# Mutational analysis of a nanobody interface on methyltransferase-like protein 21D

The target is methyltransferase-like protein 21D from Mortierellaceae; the sequence shown may be only one domain of it. The binder covers a largely aromatic surface, where strand residues Phe200, Phe221, Phe239 and Phe241 lie near helix residues Phe205, Met209 and Phe212. Charged residues surround this patch: Lys202, Asp223, Lys225, Asp236, Asp237 and Arg246.

The binder is a nanobody, numbered sequentially along the chain. In the starting design, CDR1 and CDR3 supply most of the nonpolar contacts, while CDR2 mainly faces the acidic loop at Asp236 and Asp237. All structures and binding outcomes described here are computed, not measured.

Target sequence: MDHIDLSSREYDFNKSSIEPLEIYEDPSGLFSTSSTSKRTLNILELGSGTGLVGLAIARMLSAAGVIARIVLTDKANVLPLLQRNMEKNHARGVELEARVLDWEAVSGIKAKATEKASNDSEEAKTSSIEAVSATGTESTAATQPVTTIAAPSTDDLVSTEWDLVILSDCIWFPALYAPLTGTLTRLLKPGSTSQLIVAFEKRNFSEEMEFFAALGKSFTFRDVKPEEQDPNYQSDDIFLFLCQRRP

Starting binder sequence: QVQLVESGGGLAKPGGSLRLSCVATGTIDRILYAGWYRQAPGKDRELVAEIFSSGSTKYADSVKGRFTISRDDAKNAVYLQMSDLKSEDTAVYYCNIFALVREGGETTLGEYWGQGTRVTVSS

## 1. Mutant p.Thr108Pro

Provided p.Thr108Pro is present, the binder's hold on the target is predicted to stay about the same. The incumbent is unchanged. Thr108, in CDR3, makes only marginal contact with target Phe221. Pro108 packs against that ring, and neighbouring binder residue Thr107 gains a contact with target Ala213. The added nonpolar contact probably contributes little at this already greasy edge.

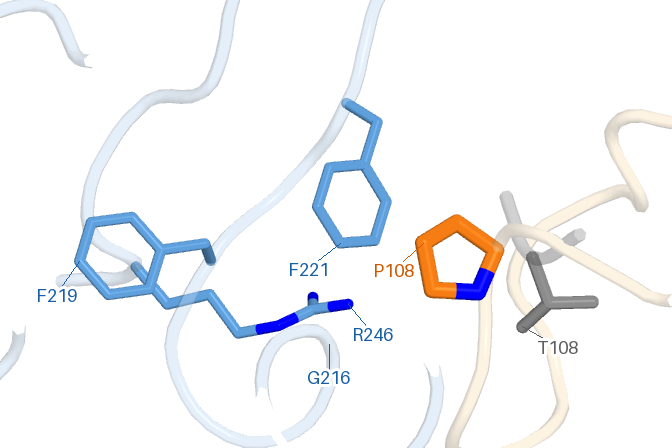
Close-up of p.Thr108Pro, with the old side chain in gray, the new one in orange and target residues Gly216, Phe219, Phe221 and Arg246 in blue. Here and below, any dashes link polar atoms that lie close in one sampled model; the text counts only contacts that most of the models share.

## 2. Mutant p.Ser56Gln

If p.Ser56Gln goes ahead, the incumbent is expected to be matched as a binder of the target, so the mutation is not carried forward. Ser56, in CDR2, hydrogen-bonds to target Asp236 and packs against it. Gln56 keeps the packing but loses the hydrogen bond. The longer side chain is still polar, which may be enough to suit the acidic loop.

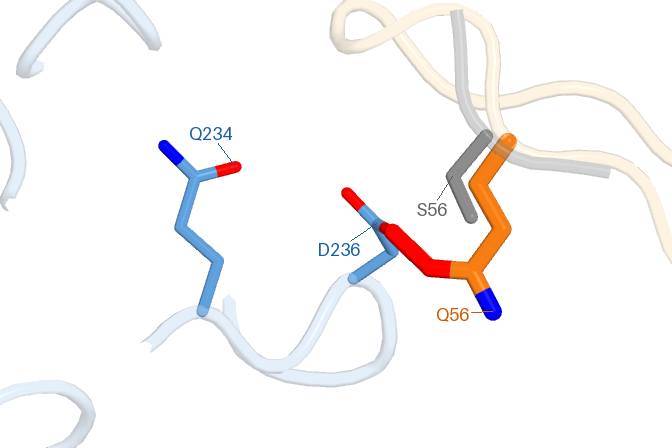
Close-up of p.Ser56Gln beside target residues Gln234 and Asp236.

## 3. Mutant p.Phe52Ile, p.Phe98Leu, p.Leu109Phe, p.Gly110Glu

When p.Phe52Ile, p.Phe98Leu, p.Leu109Phe and p.Gly110Glu are put into the binder together, predicted affinity for the target falls, and the incumbent stays. In CDR2, Phe52 packs on target Asp236 and Phe239. In CDR3, Phe98 contacts Phe200, Phe205, Met209 and Phe239, Leu109 contacts Met209, Phe212 and Phe241, and Gly110 only grazes Met209. The mutant has no reliable predicted placement, so its new contacts are unknown. Loss of two aromatic rings from an aromatic surface is a plausible cause, but the four mutations cannot be separated.

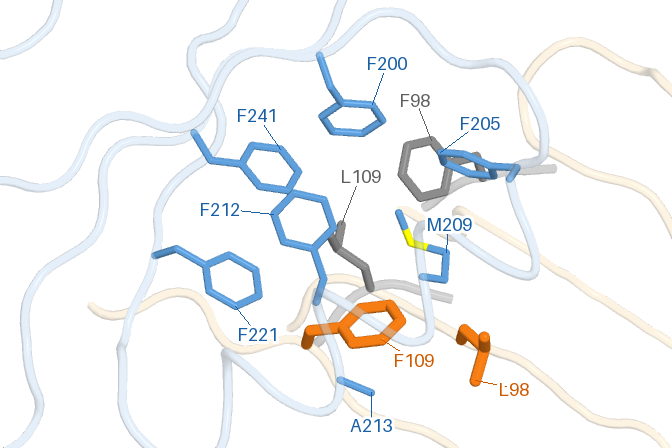
Close-up of p.Leu109Phe and p.Phe98Leu near target residues Phe200, Phe205, Met209, Phe212, Ala213, Phe221 and Phe241.

## 4. Mutant p.Gly110Arg

Provided p.Gly110Arg is present, the binder's hold on the target is predicted to tighten, and this mutant becomes the incumbent. Gly110 sits late in CDR3, at the margin of the helix contact. Both Gly110 and Arg110 touch target Met209 only lightly, and the adjacent binder residue Leu109 loses its packing on Met209. These contacts do not explain the gain.

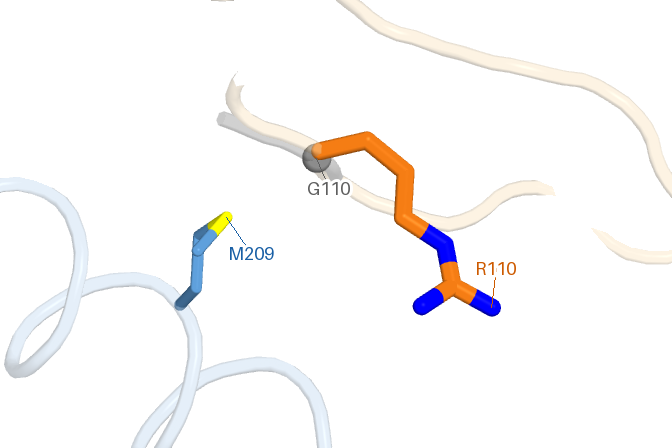
Close-up of p.Gly110Arg beside target residue Met209.

## 5. Mutant p.Phe98Tyr

If p.Phe98Tyr goes ahead, the incumbent is predicted to remain the better binder of the target. The mutation is dropped. In the incumbent's model, Phe98 of CDR3 packs on target Phe205. Tyr98 keeps that contact, adds packing on Lys202, and its side chain hydrogen-bonds to the backbone of Phe205. Elsewhere, binder Phe52 loses Asp236 and binder Leu109 loses Phe241. The added hydroxyl may be poorly suited to such a nonpolar site, despite the new hydrogen bond.

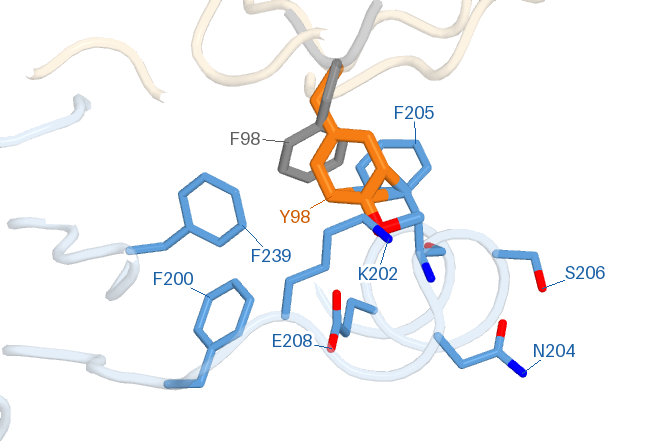
Close-up of p.Phe98Tyr with target residues Phe200, Lys202, Asn204, Phe205, Ser206, Glu208 and Phe239.

## 6. Mutant p.Leu32Met, p.Tyr33Ala

When p.Leu32Met and p.Tyr33Ala are put into the binder, predicted affinity for the target falls by a large margin, and the incumbent is retained. Both positions are in CDR1. Leu32 packs on target Asp223, Phe239 and Phe241; Tyr33 packs on Lys202, Phe205 and Phe239. The mutant's placement is unresolved. Alanine removes the whole aromatic ring of Tyr33, a likely contributor, although Leu32 changes at the same time.

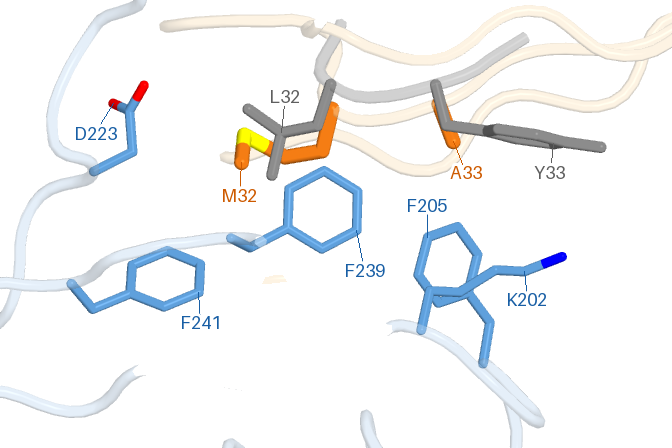
Close-up of p.Leu32Met and p.Tyr33Ala around target residues Lys202, Phe205, Asp223, Phe239 and Phe241.

## 7. Mutant p.Tyr33Leu, p.Glu50Leu, p.Phe52Thr, p.Ser53Asn

Provided p.Tyr33Leu, p.Glu50Leu, p.Phe52Thr and p.Ser53Asn are all present, the binder's hold on the target is predicted to loosen greatly. None is kept. Tyr33 contacts target Lys202, Phe205 and Phe239, and Phe52 contacts Asp236, Asp237 and Phe239. Glu50 and Ser53, both in CDR2, only brush Lys202 and Pro226 respectively. The model gives no dependable placement for the mutant. Two aromatic side chains disappear from around Phe239, which may matter most, but the combination leaves the cause open.

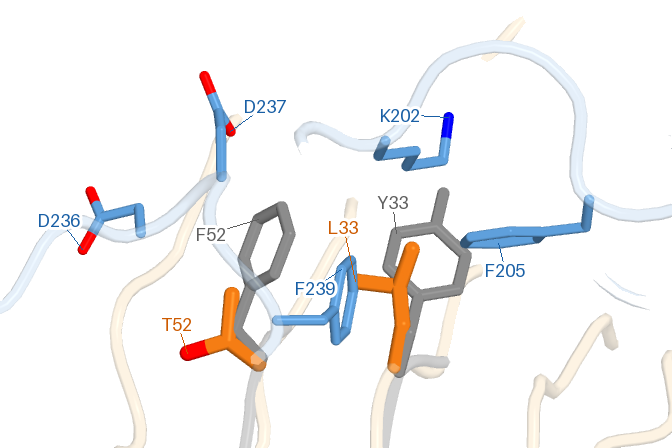
Close-up of p.Tyr33Leu and p.Phe52Thr, laid onto the earlier design's pose, with target residues Lys202, Phe205, Asp236, Asp237 and Phe239.

## 8. Mutant p.Tyr33Trp, p.Leu100Arg

If p.Tyr33Trp and p.Leu100Arg go ahead, the incumbent is predicted to be much the better binder of the target, and it stays in place. Tyr33 packs on target Lys202, Phe205 and Phe239, while Leu100, in CDR3, packs on Asp223. No trustworthy arrangement emerges for the mutant. Tryptophan retains aromaticity but is bulkier, so a size limit at position 33 is possible; the simultaneous arginine at position 100 prevents a firm assignment.

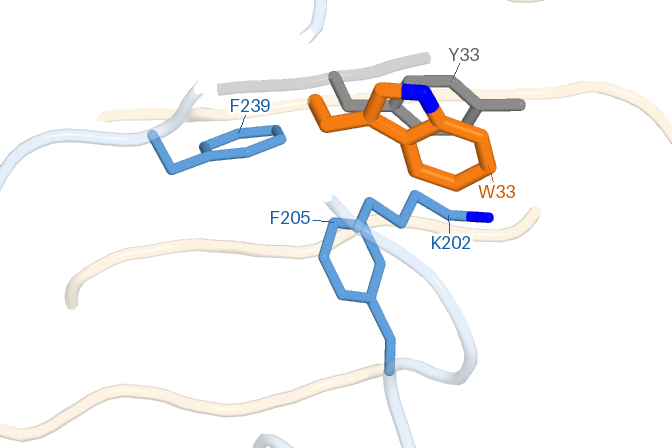
Close-up of p.Tyr33Trp beside target residues Lys202, Phe205 and Phe239.

## 9. Mutant p.Leu100Val, p.Leu109Pro

When p.Leu100Val and p.Leu109Pro are put into the binder, predicted affinity for the target rises by a large margin. Both mutations are carried forward with p.Gly110Arg. Val100 keeps Leu100's packing on target Asp223 and adds Phe241. Pro109 retains Phe212, Phe221 and Phe241 and gains Met209. Nearby, binder Phe98 gains Phe200 and Phe241, and the Thr107 side chain hydrogen-bonds to the backbone of Phe221. The broader nonpolar contact plausibly drives the gain, with the two mutations' shares unresolved.

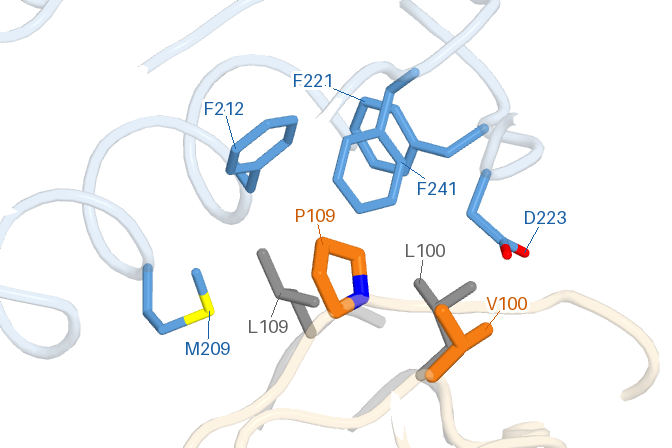
Close-up of p.Leu109Pro and p.Leu100Val near target residues Met209, Phe212, Phe221, Asp223 and Phe241.

## 10. Mutant p.Arg30Ser, p.Lys58Arg, p.Glu106Tyr, p.Thr107Ala

Provided p.Arg30Ser, p.Lys58Arg, p.Glu106Tyr and p.Thr107Ala are present, the binder's hold on the target is predicted to tighten. All four join the incumbent.

In CDR1, Arg30 forms a salt bridge with target Asp223 but lies close to the like-charged Lys225; Ser30 hydrogen-bonds to Asp223 instead. In CDR2, Arg58 preserves Lys58's salt bridge with Asp237. In CDR3, Tyr106 exchanges Glu106's salt bridge with Arg246 for packing on Thr220, Arg246 and Pro247. Ala107 loses the side-chain hydrogen bond of Thr107, but its backbone bonds to Thr220 and to the backbone of Phe221.

Binder Glu111 gains packing on Met209 but loses its hydrogen bond to the Ser206 backbone, and Pro109 loses Met209. Relief of the charge clash near Lys225 may help, though the gain belongs to the set.

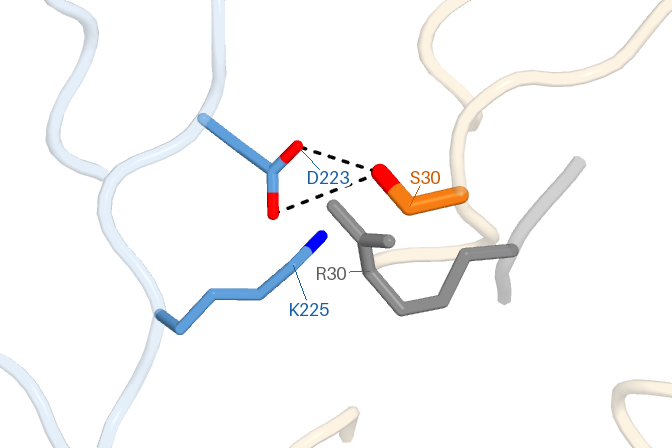
Close-up of p.Arg30Ser beside target residues Asp223 and Lys225.

## 11. Mutant p.Ser30Asn, p.Ser54Arg, p.Arg58Lys, p.Asn96Val

If p.Ser30Asn, p.Ser54Arg, p.Arg58Lys and p.Asn96Val go ahead, the incumbent is predicted to be far the better binder of the target. It remains unchanged. Asn30 keeps the hydrogen bond to target Asp223 and adds packing there. Arg54, in CDR2, keeps Ser54's contact with Pro226, gains packing and a hydrogen bond at Gln234, and replaces a hydrogen bond to Asp236 with a salt bridge. Lys58 still pairs with Asp237. In CDR3, Asn96 only skims Phe205, and Val96 has no lasting target contact. The listed contacts mostly persist or grow, so they do not account for the large loss.

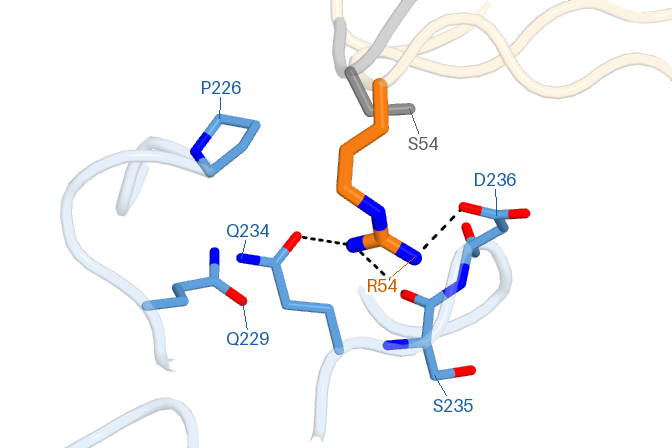
Close-up of p.Ser54Arg with target residues Pro226, Gln229, Gln234, Ser235 and Asp236.

## 12. Mutant p.Ser30Glu, p.Tyr33Leu, p.Ser56Arg, p.Val100Leu

When p.Ser30Glu, p.Tyr33Leu, p.Ser56Arg and p.Val100Leu are put into the binder, predicted affinity for the target falls sharply, and the incumbent holds its place. Glu30 gives up Ser30's hydrogen bond to target Asp223 and sits near that like charge, though it pairs with Lys225. Leu33 keeps Phe239 but loses Lys202 and Phe205. Arg56 turns a hydrogen bond to Asp236 into a salt bridge with packing. Leu100 keeps Asp223, gains Arg222 and loses Phe241.

Binder Ser54 also loses its hydrogen bond to Asp236, and binder Glu50 comes near like-charged Asp237. The reduced nonpolar contact from positions 33 and 100 may outweigh the new charge pairs, but no single mutation is isolated.

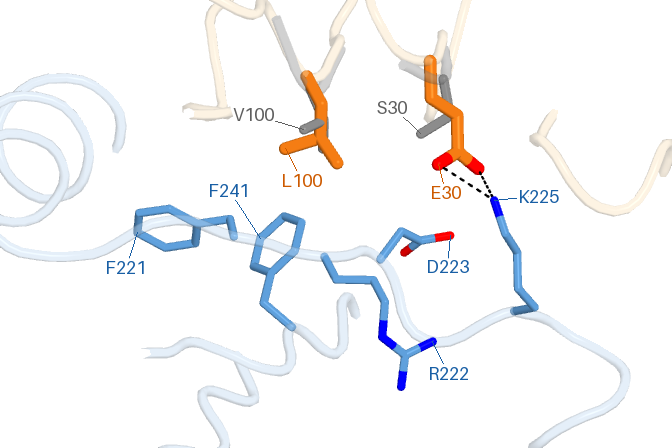
Close-up of p.Val100Leu and p.Ser30Glu around target residues Phe221, Arg222, Asp223, Lys225 and Phe241.

## 13. Mutant p.Phe52Leu, p.Arg58Asn, p.Asn96Leu, p.Phe98Tyr

Provided p.Phe52Leu, p.Arg58Asn, p.Asn96Leu and p.Phe98Tyr are present, the binder's hold on the target is predicted to loosen greatly. All four are left out. Phe52 packs on target Asp236 and Phe239, Arg58 pairs with Asp237, and Asn96 scarcely meets Phe205. Phe98 now spans Phe200, Phe205, Met209, Phe239 and Phe241. The mutant's own contacts cannot be read with any assurance. Asparagine lacks the positive charge needed for the Asp237 salt bridge, one possible contributor among four.

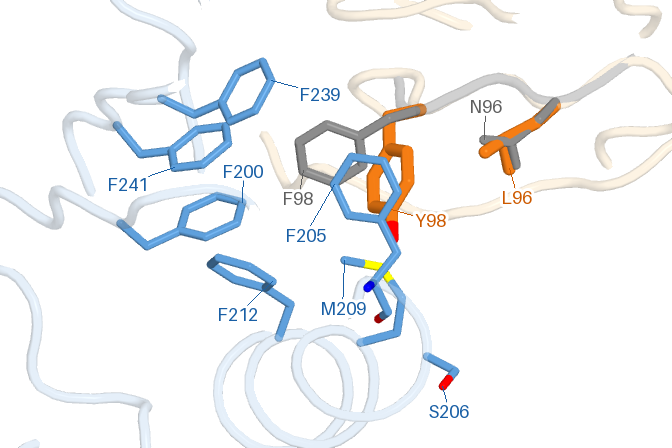
Close-up of p.Phe98Tyr and p.Asn96Leu, laid onto the earlier design's pose, with target residues Phe200, Phe205, Ser206, Met209, Phe212, Phe239 and Phe241.

## 14. Mutant p.Leu32Ile, p.Ser56Glu, p.Val100Thr, p.Tyr106Leu

If p.Leu32Ile, p.Ser56Glu, p.Val100Thr and p.Tyr106Leu go ahead, the incumbent is predicted to be far the better binder of the target, and it is retained. Leu32 packs on target Asp223, Phe239 and Phe241; Ser56 hydrogen-bonds to Asp236; Val100 packs on Asp223 and Phe241; Tyr106 packs on Thr220, Arg246 and Pro247. The mutant's binding arrangement is uncertain. Glutamate at position 56 would probably be repelled by the acidic loop, but three other contact residues change with it.

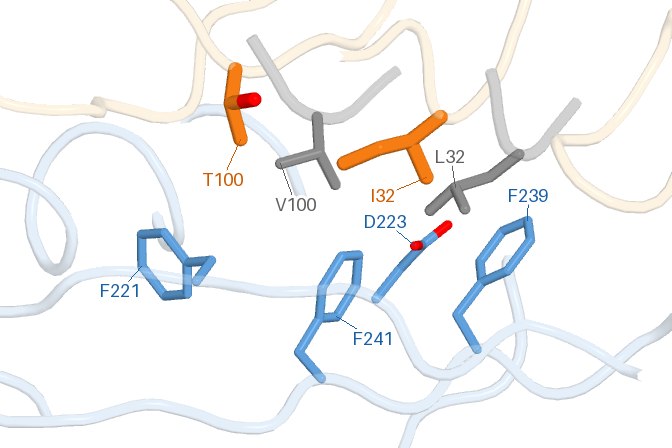
Close-up of p.Leu32Ile and p.Val100Thr near target residues Phe221, Asp223, Phe239 and Phe241.

## 15. Mutant p.Val100Lys

When p.Val100Lys is put into the binder, predicted affinity for the target falls by a large margin. The incumbent keeps Val100, which packs on target Asp223 and Phe241. No firm placement is predicted for the lysine mutant. Although Asp223 is acidic, a long charged side chain probably suits the neighbouring Phe241 poorly. Here the mutation stands alone, so the predicted loss belongs to position 100.

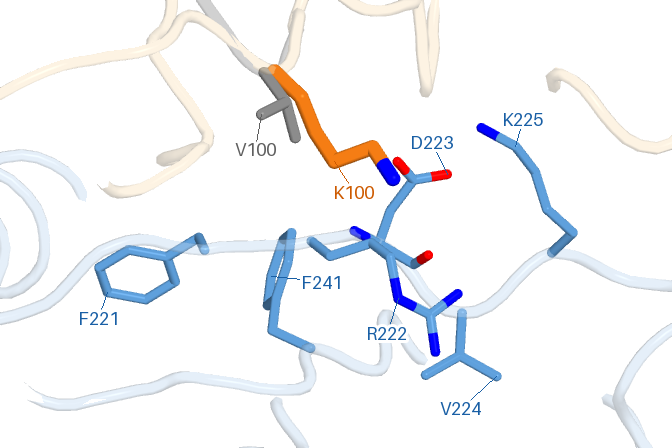
Close-up of p.Val100Lys, laid onto the earlier design's pose, with target residues Phe221, Arg222, Asp223, Val224, Lys225 and Phe241.

## Overall best design and what the target favors

The overall best design is the mutant from section 10. Relative to the start, it carries p.Arg30Ser, p.Lys58Arg, p.Leu100Val, p.Glu106Tyr, p.Thr107Ala, p.Leu109Pro and p.Gly110Arg, and it is predicted to bind far better.

Best binder sequence: QVQLVESGGGLAKPGGSLRLSCVATGTIDSILYAGWYRQAPGKDRELVAEIFSSGSTRYADSVKGRFTISRDDAKNAVYLQMSDLKSEDTAVYYCNIFAVVREGGYATPREYWGQGTRVTVSS

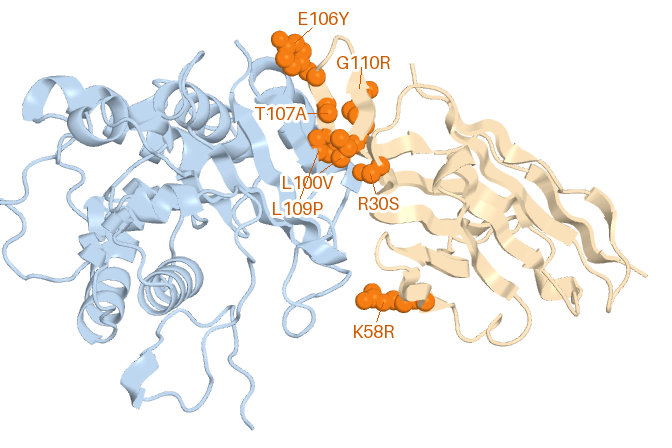
The whole final complex, with the target in pale blue, the binder in pale orange and the side chains that differ from the start shown as orange spheres.

The predictions favor a nonpolar, largely aromatic core. Position 98 prefers phenylalanine: tyrosine alone weakens predicted binding. Tyr33, Phe52 and Leu32 also appear important, since every mutant that alters them fares worse, though always alongside other mutations. Position 100 favors compact, nonpolar valine and disfavors lysine when tested alone. Proline at 109 and tyrosine at 106 belong to improved combinations, so their separate contributions remain open.

Around this core, the target favors matched polarity. Arginine or lysine at position 58 can pair with Asp237, and a small polar residue at position 30 can bond Asp223 without bringing positive charge close to Lys225. At position 56, serine and glutamine perform alike. Arginine at 110 helps by itself, for reasons the contacts leave unclear.

The main things to avoid are charge at position 100, a hydroxyl on the ring at 98, and loss of the aromatic side chains at 33 and 52. Extra salt bridges at the acidic loop are no guarantee either: the mutants that gain them at 54 or 56 are still predicted to bind far worse, although other mutations accompany them.